# Shaping a helical minibinder against Deinococcus GH18144

Our target is GH18144, a protein from Deinococcus; the sequence we use may be just one domain of it.

Target sequence: MTYQREKLWRVAADEPATPEGCATVLRIMRAHGRPMSLSLIVGRAAPMSARLVAACISDLIVMQEEVSINDAELFELERP

Starting design, a 91-residue minibinder: QEEEEEEEIEMMVELIRAIIRRLARRIRRVRGAGGSGFRRRFRRRFYRRLIRKVKRNRLRLRRRLERSDRTNEFLWELLEPWRELIRAARA

This is the structural model for those sequences.
């Protein structure tokens, strides 16, 4: 394994989540009202990139605890 | 059809990587802060539940990838973040 490949893996950055992107994802999920697939969220969030959507969903899950992933690979809003 | 499935898999790999990295980072921050007993116990159950969900989703993606030439890429993209997460959870 080359140094360059290991370095890229180590700094293969999480795309930074943005407050605007997180708000957009939540708005989309609230409007839909049911669990949503990743591809459906990405499609409705255009022109947000899939990487930015993924970053925002991951932040909503891990840091904000507003979203969860279920056993069918669908995303749901957490209940208060 | 096969191209659509690969795109979906690639998007899920990106998401799971992001979840794993953020979770590992959060676990390390919480452990460094030395938080209160009640908050630490509550956060540990949340983290364990989330780690289990992430593990199941990673294994599902690995099974889907075993039919493609991208198995080595999957190993590198998810394996190291997963190992970092487990180290953070065990430390």
């Amino acid at each position: 394994m080359t140094y360059q490949r290991e370095k890229l893996w180590r700094v293969a950055a999480d795309e930074p989540a943005t407050p605007e992107g997180c708000a957009t994802v939540l708005r989309i999920m609230r409007a839909h009202g049911r669990p949503m697939s990743l591809s459906l969220i990405v499609g409705r969030a255009a022109p947000m990139s899939a990487r930015l959507v993924a970053a925002c969903i991951s932040d909503l899950i891990v840091m904000q605890e507003e979203v969860s992933i279920n056993d069918a690979e669908l995303f749901e809003l957490e209940r208060p | 059809q096969e191209e659509e499935e690969e795109e979906e898999i690639e998007m899920m790999v990106e998401l799971i990587r992001a979840i794993i990295r953020r979770l590992a980072r959060r676990i390390r921050r919480v452990r460094g802060a030395g938080g209160s007993g009640f908050r630490r116990r509550f956060r540990r159950r949340f983290y364990r539940r989330l780690i289990r969900k992430v593990k199941r989703n990673r294994l599902r993606l690995r099974r889907r990838l075993e039919r493609s030439d991208r198995t080595n890429e999957f190993l590198w993209e998810l394996l190291e973040p997963w190992r970092e997460l487990i180290r953070a959870a065990r430390a």

The site centers on a largely hydrophobic stretch of the target, including L38, A54, I57, I61, V62 and F75. Around it lie W9 and the acidic residues D14, E65, D71 and E73. The binder lays its first helix across the center, while its second and third helices reach the edges.

Every structure and binding verdict here comes from computation, not experiment. We compare each design with the template, meaning the best design so far, and substitutions always refer to the binder.

## 1. E77G

Relative to the template, E77G in the third helix is predicted to weaken the association. The glutamate rests against target W9, whereas glycine makes no lasting contact. Glycine also makes helices more flexible, so the cost may lie in the binder's own structure. We keep the starting design.

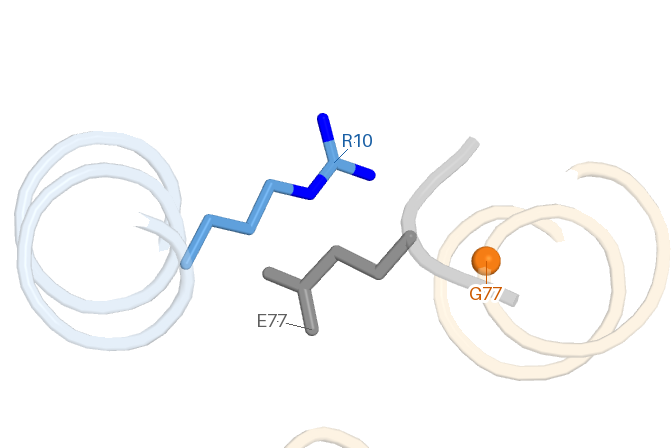
E77G near target R10, with the old binder overlaid on the new pose, the old side chain gray, the new residue orange and the target blue. Here and below, any dashes link polar atoms that lie close in one sampled model; the text goes by what most predictions agree on, which may be fewer bonds.

## 2. N57V/S68R

For N57V/S68R, the predicted binding outlook is positive. In the second helix, N57 lies against target I69 and E73, and valine keeps only the E73 contact. Binder position 68 has no persistent contact as serine or arginine. A less polar residue at 57 may be easier to bury, but the contacts show no obvious gain, and we cannot credit either substitution alone. This becomes the template.

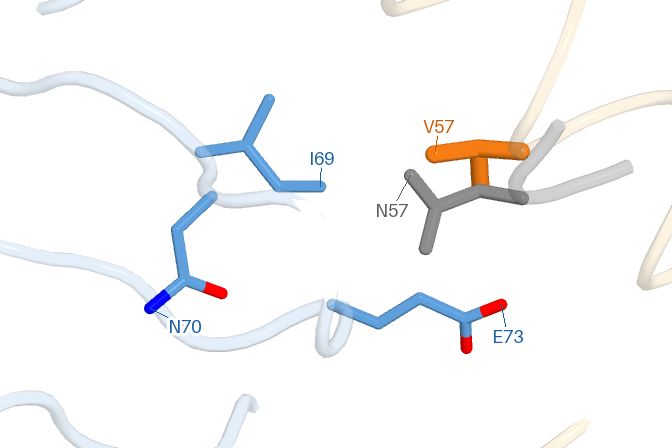
N57V beside target I69, N70 and E73.

## 3. E77R

Applied to the template, E77R is predicted to be binding-neutral. Here the glutamate touches target W9 and hydrogen-bonds to the backbone of R10; arginine does neither. Those contacts therefore look dispensable. Since arginine suits a helix, this supports the idea that glycine's cost came from flexibility. We retain E77.

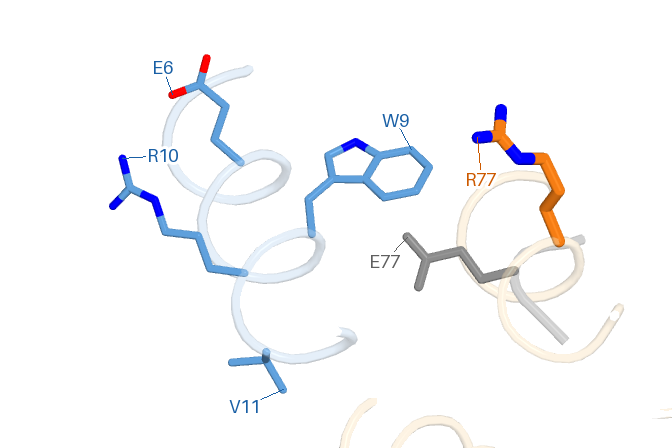
E77R with target E6, W9, R10 and V11.

## 4. F46Y/R60K

Introduced into the second helix, F46Y/R60K leaves the predicted affinity about the same. Tyrosine keeps phenylalanine's contact with target E65 and adds a hydrogen bond to the I61 backbone. Lysine preserves R60's bond to the target D71 backbone but gives up the contact and salt bridge with E73. These changes could cancel, or each could matter little. The template stands.

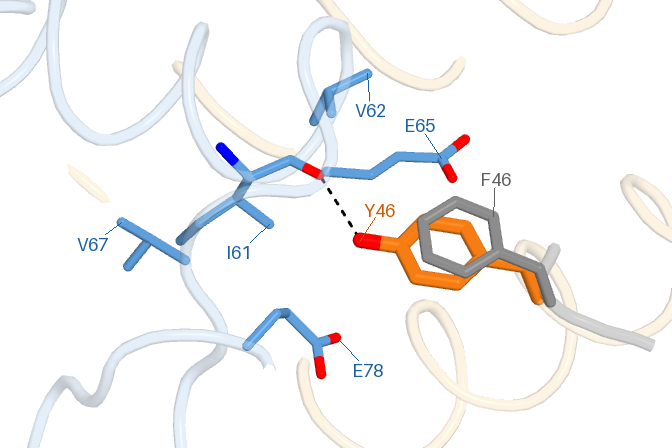
F46Y among target I61, V62, E65, V67 and E78.

## 5. M11L

Checked in silico, M11L in the first helix looks like an upgrade. Methionine reaches target L38, S39, V42 and A50, while leucine touches only L38 and S39. Why would less contact help? Perhaps the compact, less flexible leucine fits this hydrophobic edge more economically. The third helix also adjusts, with binder P81 meeting target W9 as E77 leaves it. We carry L11 forward.

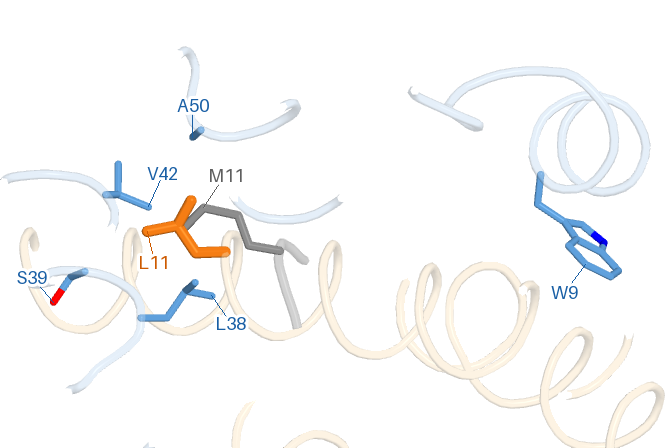
M11L with target W9, L38, S39, V42 and A50.

## 6. W76R

Compared with the template, W76R weakens the modelled association. From the third helix, tryptophan covers target T2, R5 and E6. Arginine holds on to none of them, and binder P81 loses target W9 as well. The broad aromatic ring probably supplies a surface that a flexible, charged chain cannot. We keep W76.

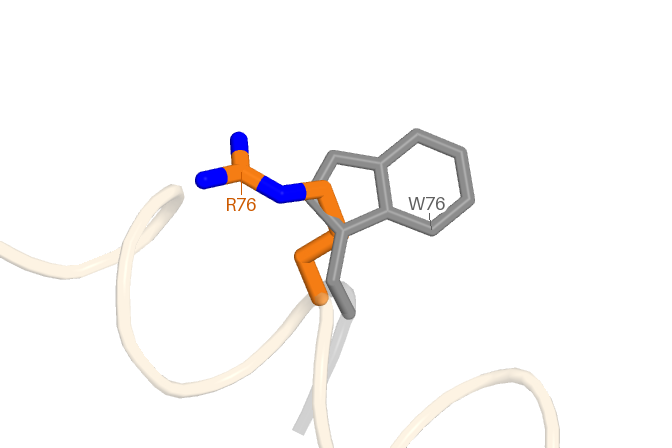
W76R with the old binder overlaid on the new pose and no target residue near enough to draw.

## 7. L23F/R26K

The binding outlook for L23F/R26K, both in the first helix, is computed to be negative. Phenylalanine touches target V62, just as leucine does. Lysine retains R26's salt bridge to target E65 and its hydrogen bond to the V62 backbone, but loses the bond to the M63 backbone. Arginine's extra hydrogen-bond donors may matter, or the ring may be too bulky; this pair cannot tell us which. Neither is adopted.

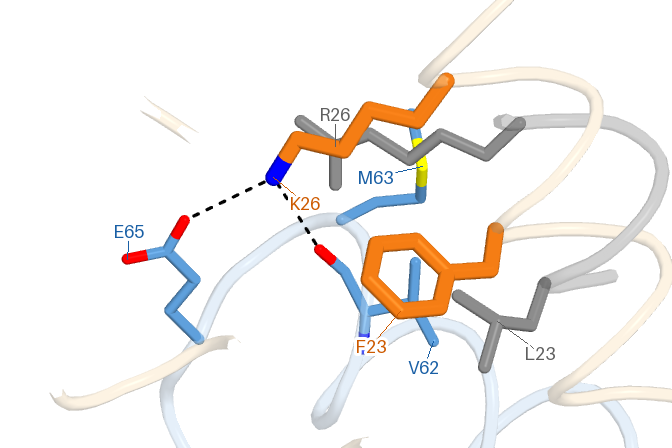
L23F and R26K beside target V62, M63 and E65.

## 8. I16L

I16L, in the first helix, is predicted to strongly disfavor binding. Isoleucine has no regular target contact, and leucine gains one with I69. But the pose shifts: binder L11 loses target S39, L15 loses I57, and E14 loses its salt bridge to R51. Moving a side-chain branch may be enough to change how the helix sits. I16 stays.

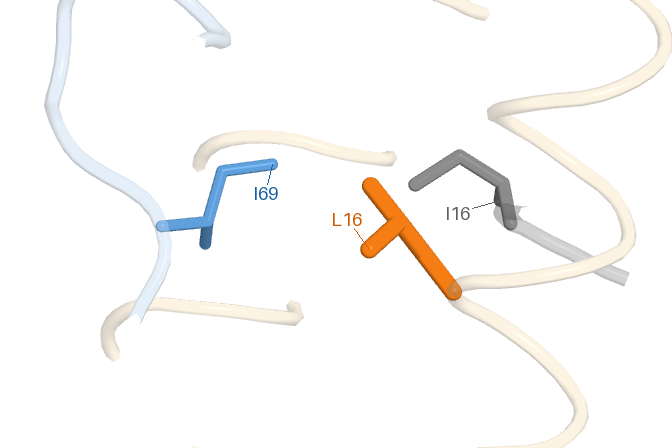
I16L next to target I69.

## 9. R60Q/W76R

With R60Q/W76R, the predicted affinity is compromised. In the second helix, glutamine trades R60's contact and salt bridge with target E73 for a hydrogen bond to the D71 backbone. In the third, arginine again abandons target T2, R5 and E6. W76R is unfavorable by itself, so we need not blame R60Q. The template is unchanged.

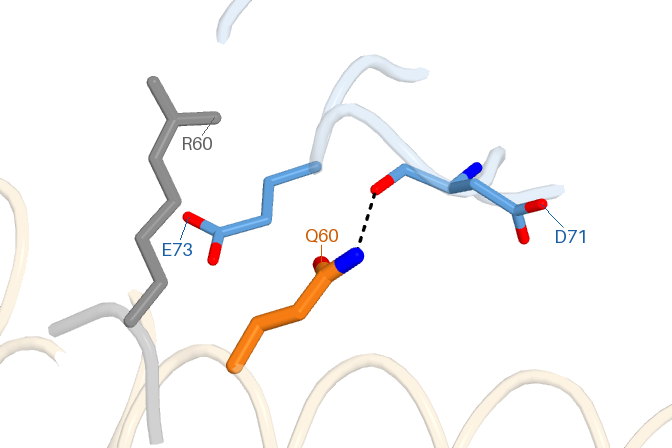
R60Q with target D71 and E73.

## 10. I19M

In the model, I19M looks like a downgrade. This first-helix isoleucine sits against target S58 and V62. Methionine keeps both, reaches I61 and adds a backbone hydrogen bond to S58, while binder R22 loses its own bond to that serine. The longer chain may disturb a snug local fit despite touching more. We keep I19.

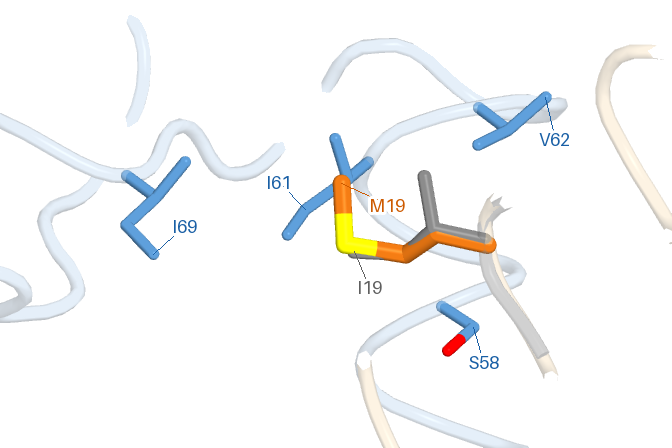
I19M among target S58, I61, V62 and I69.

## 11. I19R

Relative to the template, I19R greatly weakens the predicted association. Where isoleucine nestles against target S58 and V62, we now have no reliable binding arrangement to inspect. A long, charged chain is probably costly to bury here. Together with methionine, this suggests a preference for a compact hydrophobic residue, and isoleucine remains.

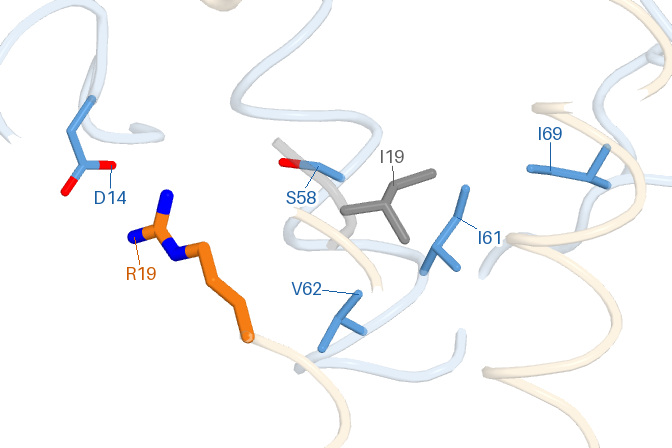
I19R overlaid on the earlier design's pose, with target D14, S58, I61, V62 and I69.

## 12. M12R

For M12R, also in the first helix, the predicted outlook is negative. Methionine lies against target L38 and F75; arginine leaves both and forms a salt bridge with E73. Nearby, binder E8 and L11 lose their contacts with target S39. An ion pair at the edge apparently does not repay the lost hydrophobic contact. M12 stays.

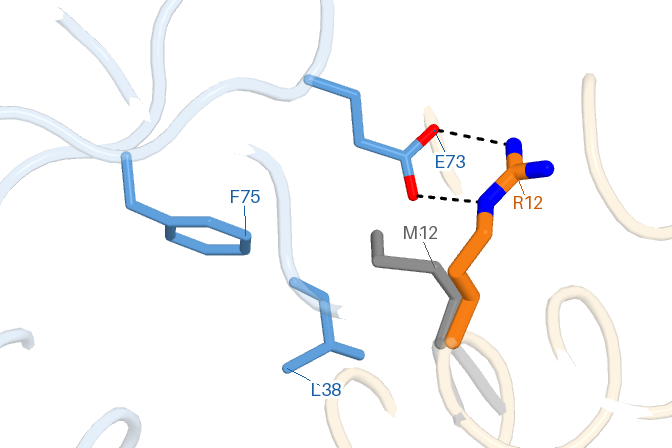
M12R with target L38, E73 and F75.

## 13. F46Y

Applied alone, F46Y is binding-neutral in the prediction. The second-helix ring still leans on target E65, and tyrosine again bonds to the I61 backbone. That bond may merely replace one to water. The result also suggests that R60K cost little in the earlier pair. We keep phenylalanine.

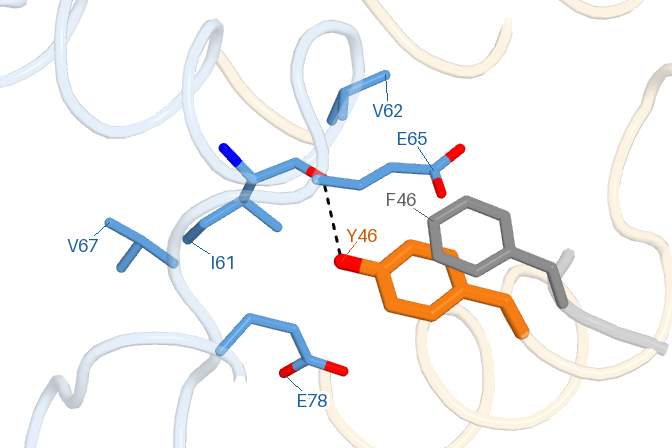
F46Y with target I61, V62, E65, V67 and E78.

## 14. L11E/L15I

Introducing L11E/L15I severely compromises the predicted affinity. In the template's first helix, L11 meets target L38 and S39, and L15 fits among L38, A54, I57, S58 and F75. The new design cannot be placed on the target with confidence. A charge beside L38 or a reshaped side chain in the pocket could each be responsible. Both leucines remain.

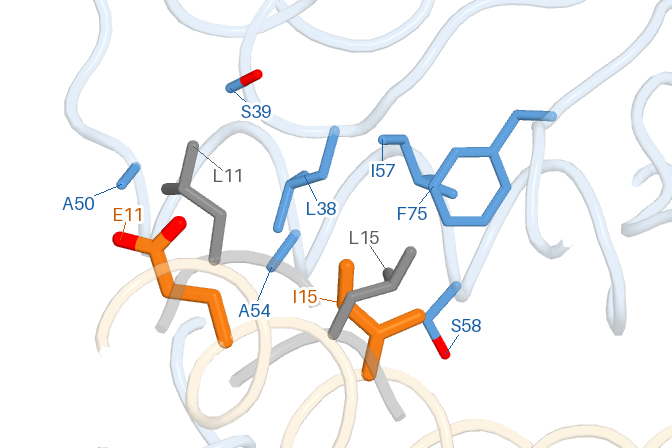
L11E and L15I with target L38, S39, A50, A54, I57, S58 and F75.

## 15. R29M

Checked in silico, R29M looks like a wash. Late in the first helix, arginine and methionine alike only graze target M63. The position seems too peripheral for this loss of charge to matter, and we leave the template alone.

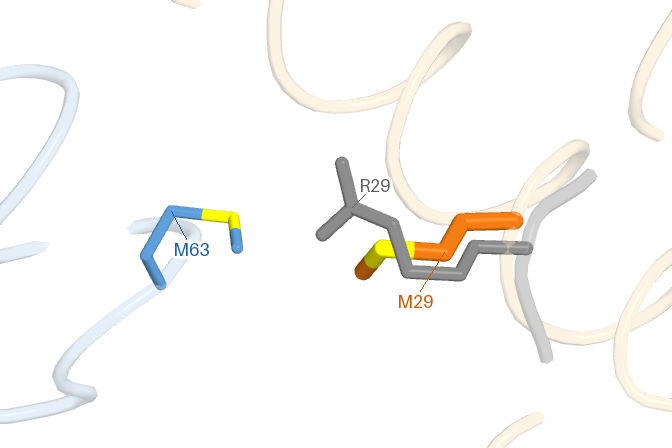
R29M near target M63.

## 16. R22N/W76L

Against the template, R22N/W76L sharply weakens the computed association. From the first helix, R22 stretches along target A55, S58, D59 and V62, hydrogen-bonding to S58 and the E15 backbone. Asparagine keeps only the S58 bond and the V62 contact. In the third helix, leucine loses tryptophan's hold on target T2, R5 and E6, and the whole pose moves. Both smaller side chains plausibly contribute, though we cannot divide the blame. Neither is kept.

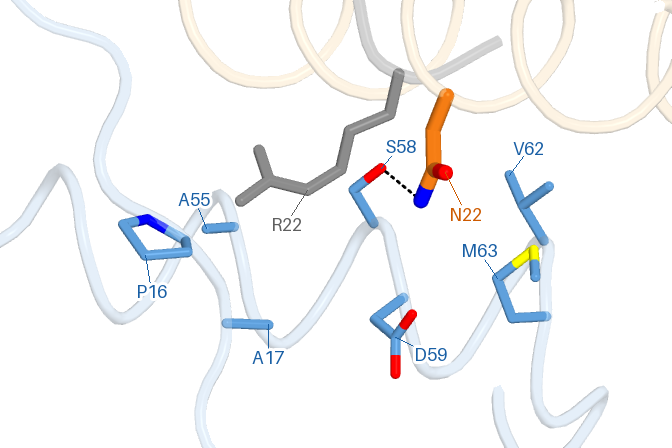
R22N with target P16, A17, A55, S58, D59, V62 and M63.

## 17. R25K

The predicted outlook for R25K is neutral. Both residues reach from the first helix to form a salt bridge with target D14. A positive charge on a long chain seems to serve this loop in either form. We retain R25.

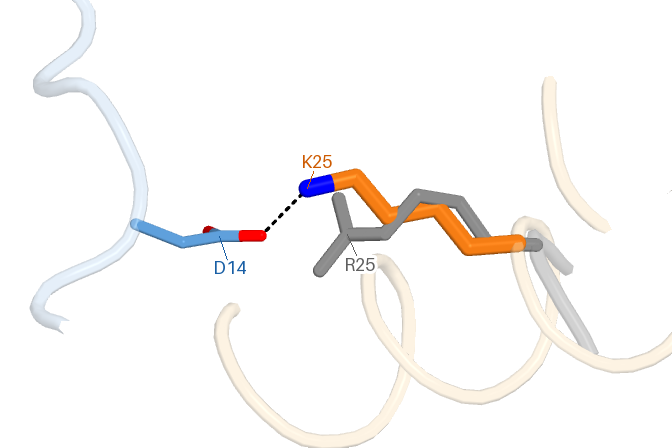
R25K beside target D14.

## 18. K53I

Applied to the template, K53I is predicted to disfavor binding heavily. This second-helix lysine hydrogen-bonds to the backbone of target I69. Isoleucine touches I69 but cannot donate that bond, and binder R25 also loses its salt bridge to target D14. Covering a backbone carbonyl without giving it a partner may explain the cost. K53 stays.

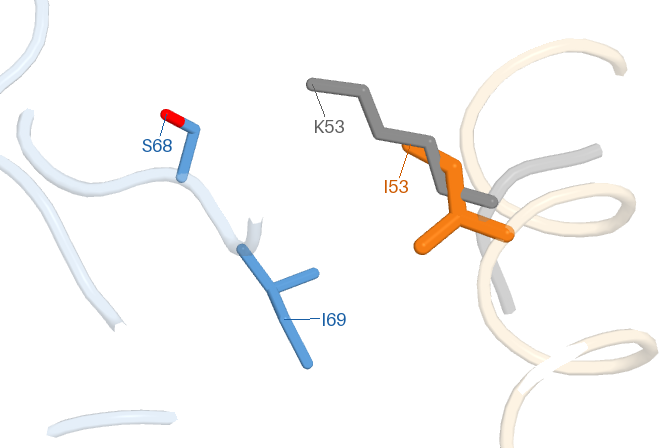
K53I with target S68 and I69.

## What this target wants

The best design comes from step 5 and carries M11L/N57V/S68R. Its predicted binding is far better than the starting design's, and its interface is modelled with confidence.

Final sequence: QEEEEEEEIELMVELIRAIIRRLARRIRRVRGAGGSGFRRRFRRRFYRRLIRKVKRVRLRLRRRLERRDRTNEFLWELLEPWRELIRAARA

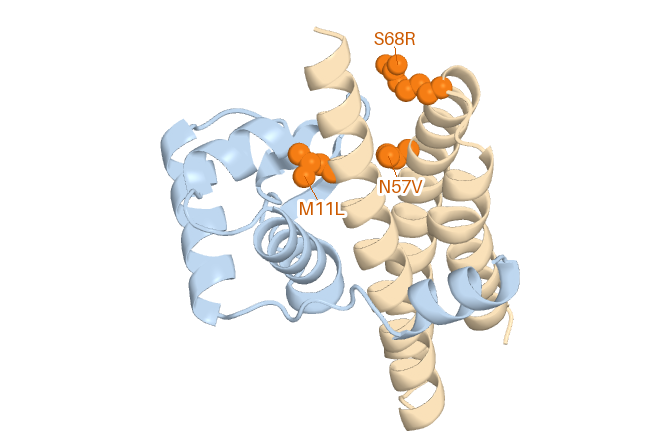
The final complex, with the target pale blue, the binder pale orange and side chains that differ from the start as orange spheres.

The predictions favor a closely fitted hydrophobic face on the binder's first helix: leucine at 11, methionine at 12 against target L38 and F75, and isoleucine at 19 against S58 and V62. Binder L15 fills the central pocket, although it was never varied alone. Just behind this face, binder position 16 prefers isoleucine to leucine.

Around that core, they favor binder W76 over the target's first helix and a hydrogen-bond donor, K53, facing the target I69 backbone. Binder R22 and R26, which reach target backbone groups, are worth keeping, as are V57 and R68, though the evidence for all four comes from paired substitutions. There is more freedom elsewhere in the binder: lysine at 25, methionine at 29, tyrosine at 46 and arginine at 77 are each tolerated.

The predictions argue against charges in the hydrophobic face, glycine at binder position 77, and exchanging a backbone hydrogen bond at 53 for a nonpolar contact. On this target, a side chain's fit appears to matter more than how many residues it touches.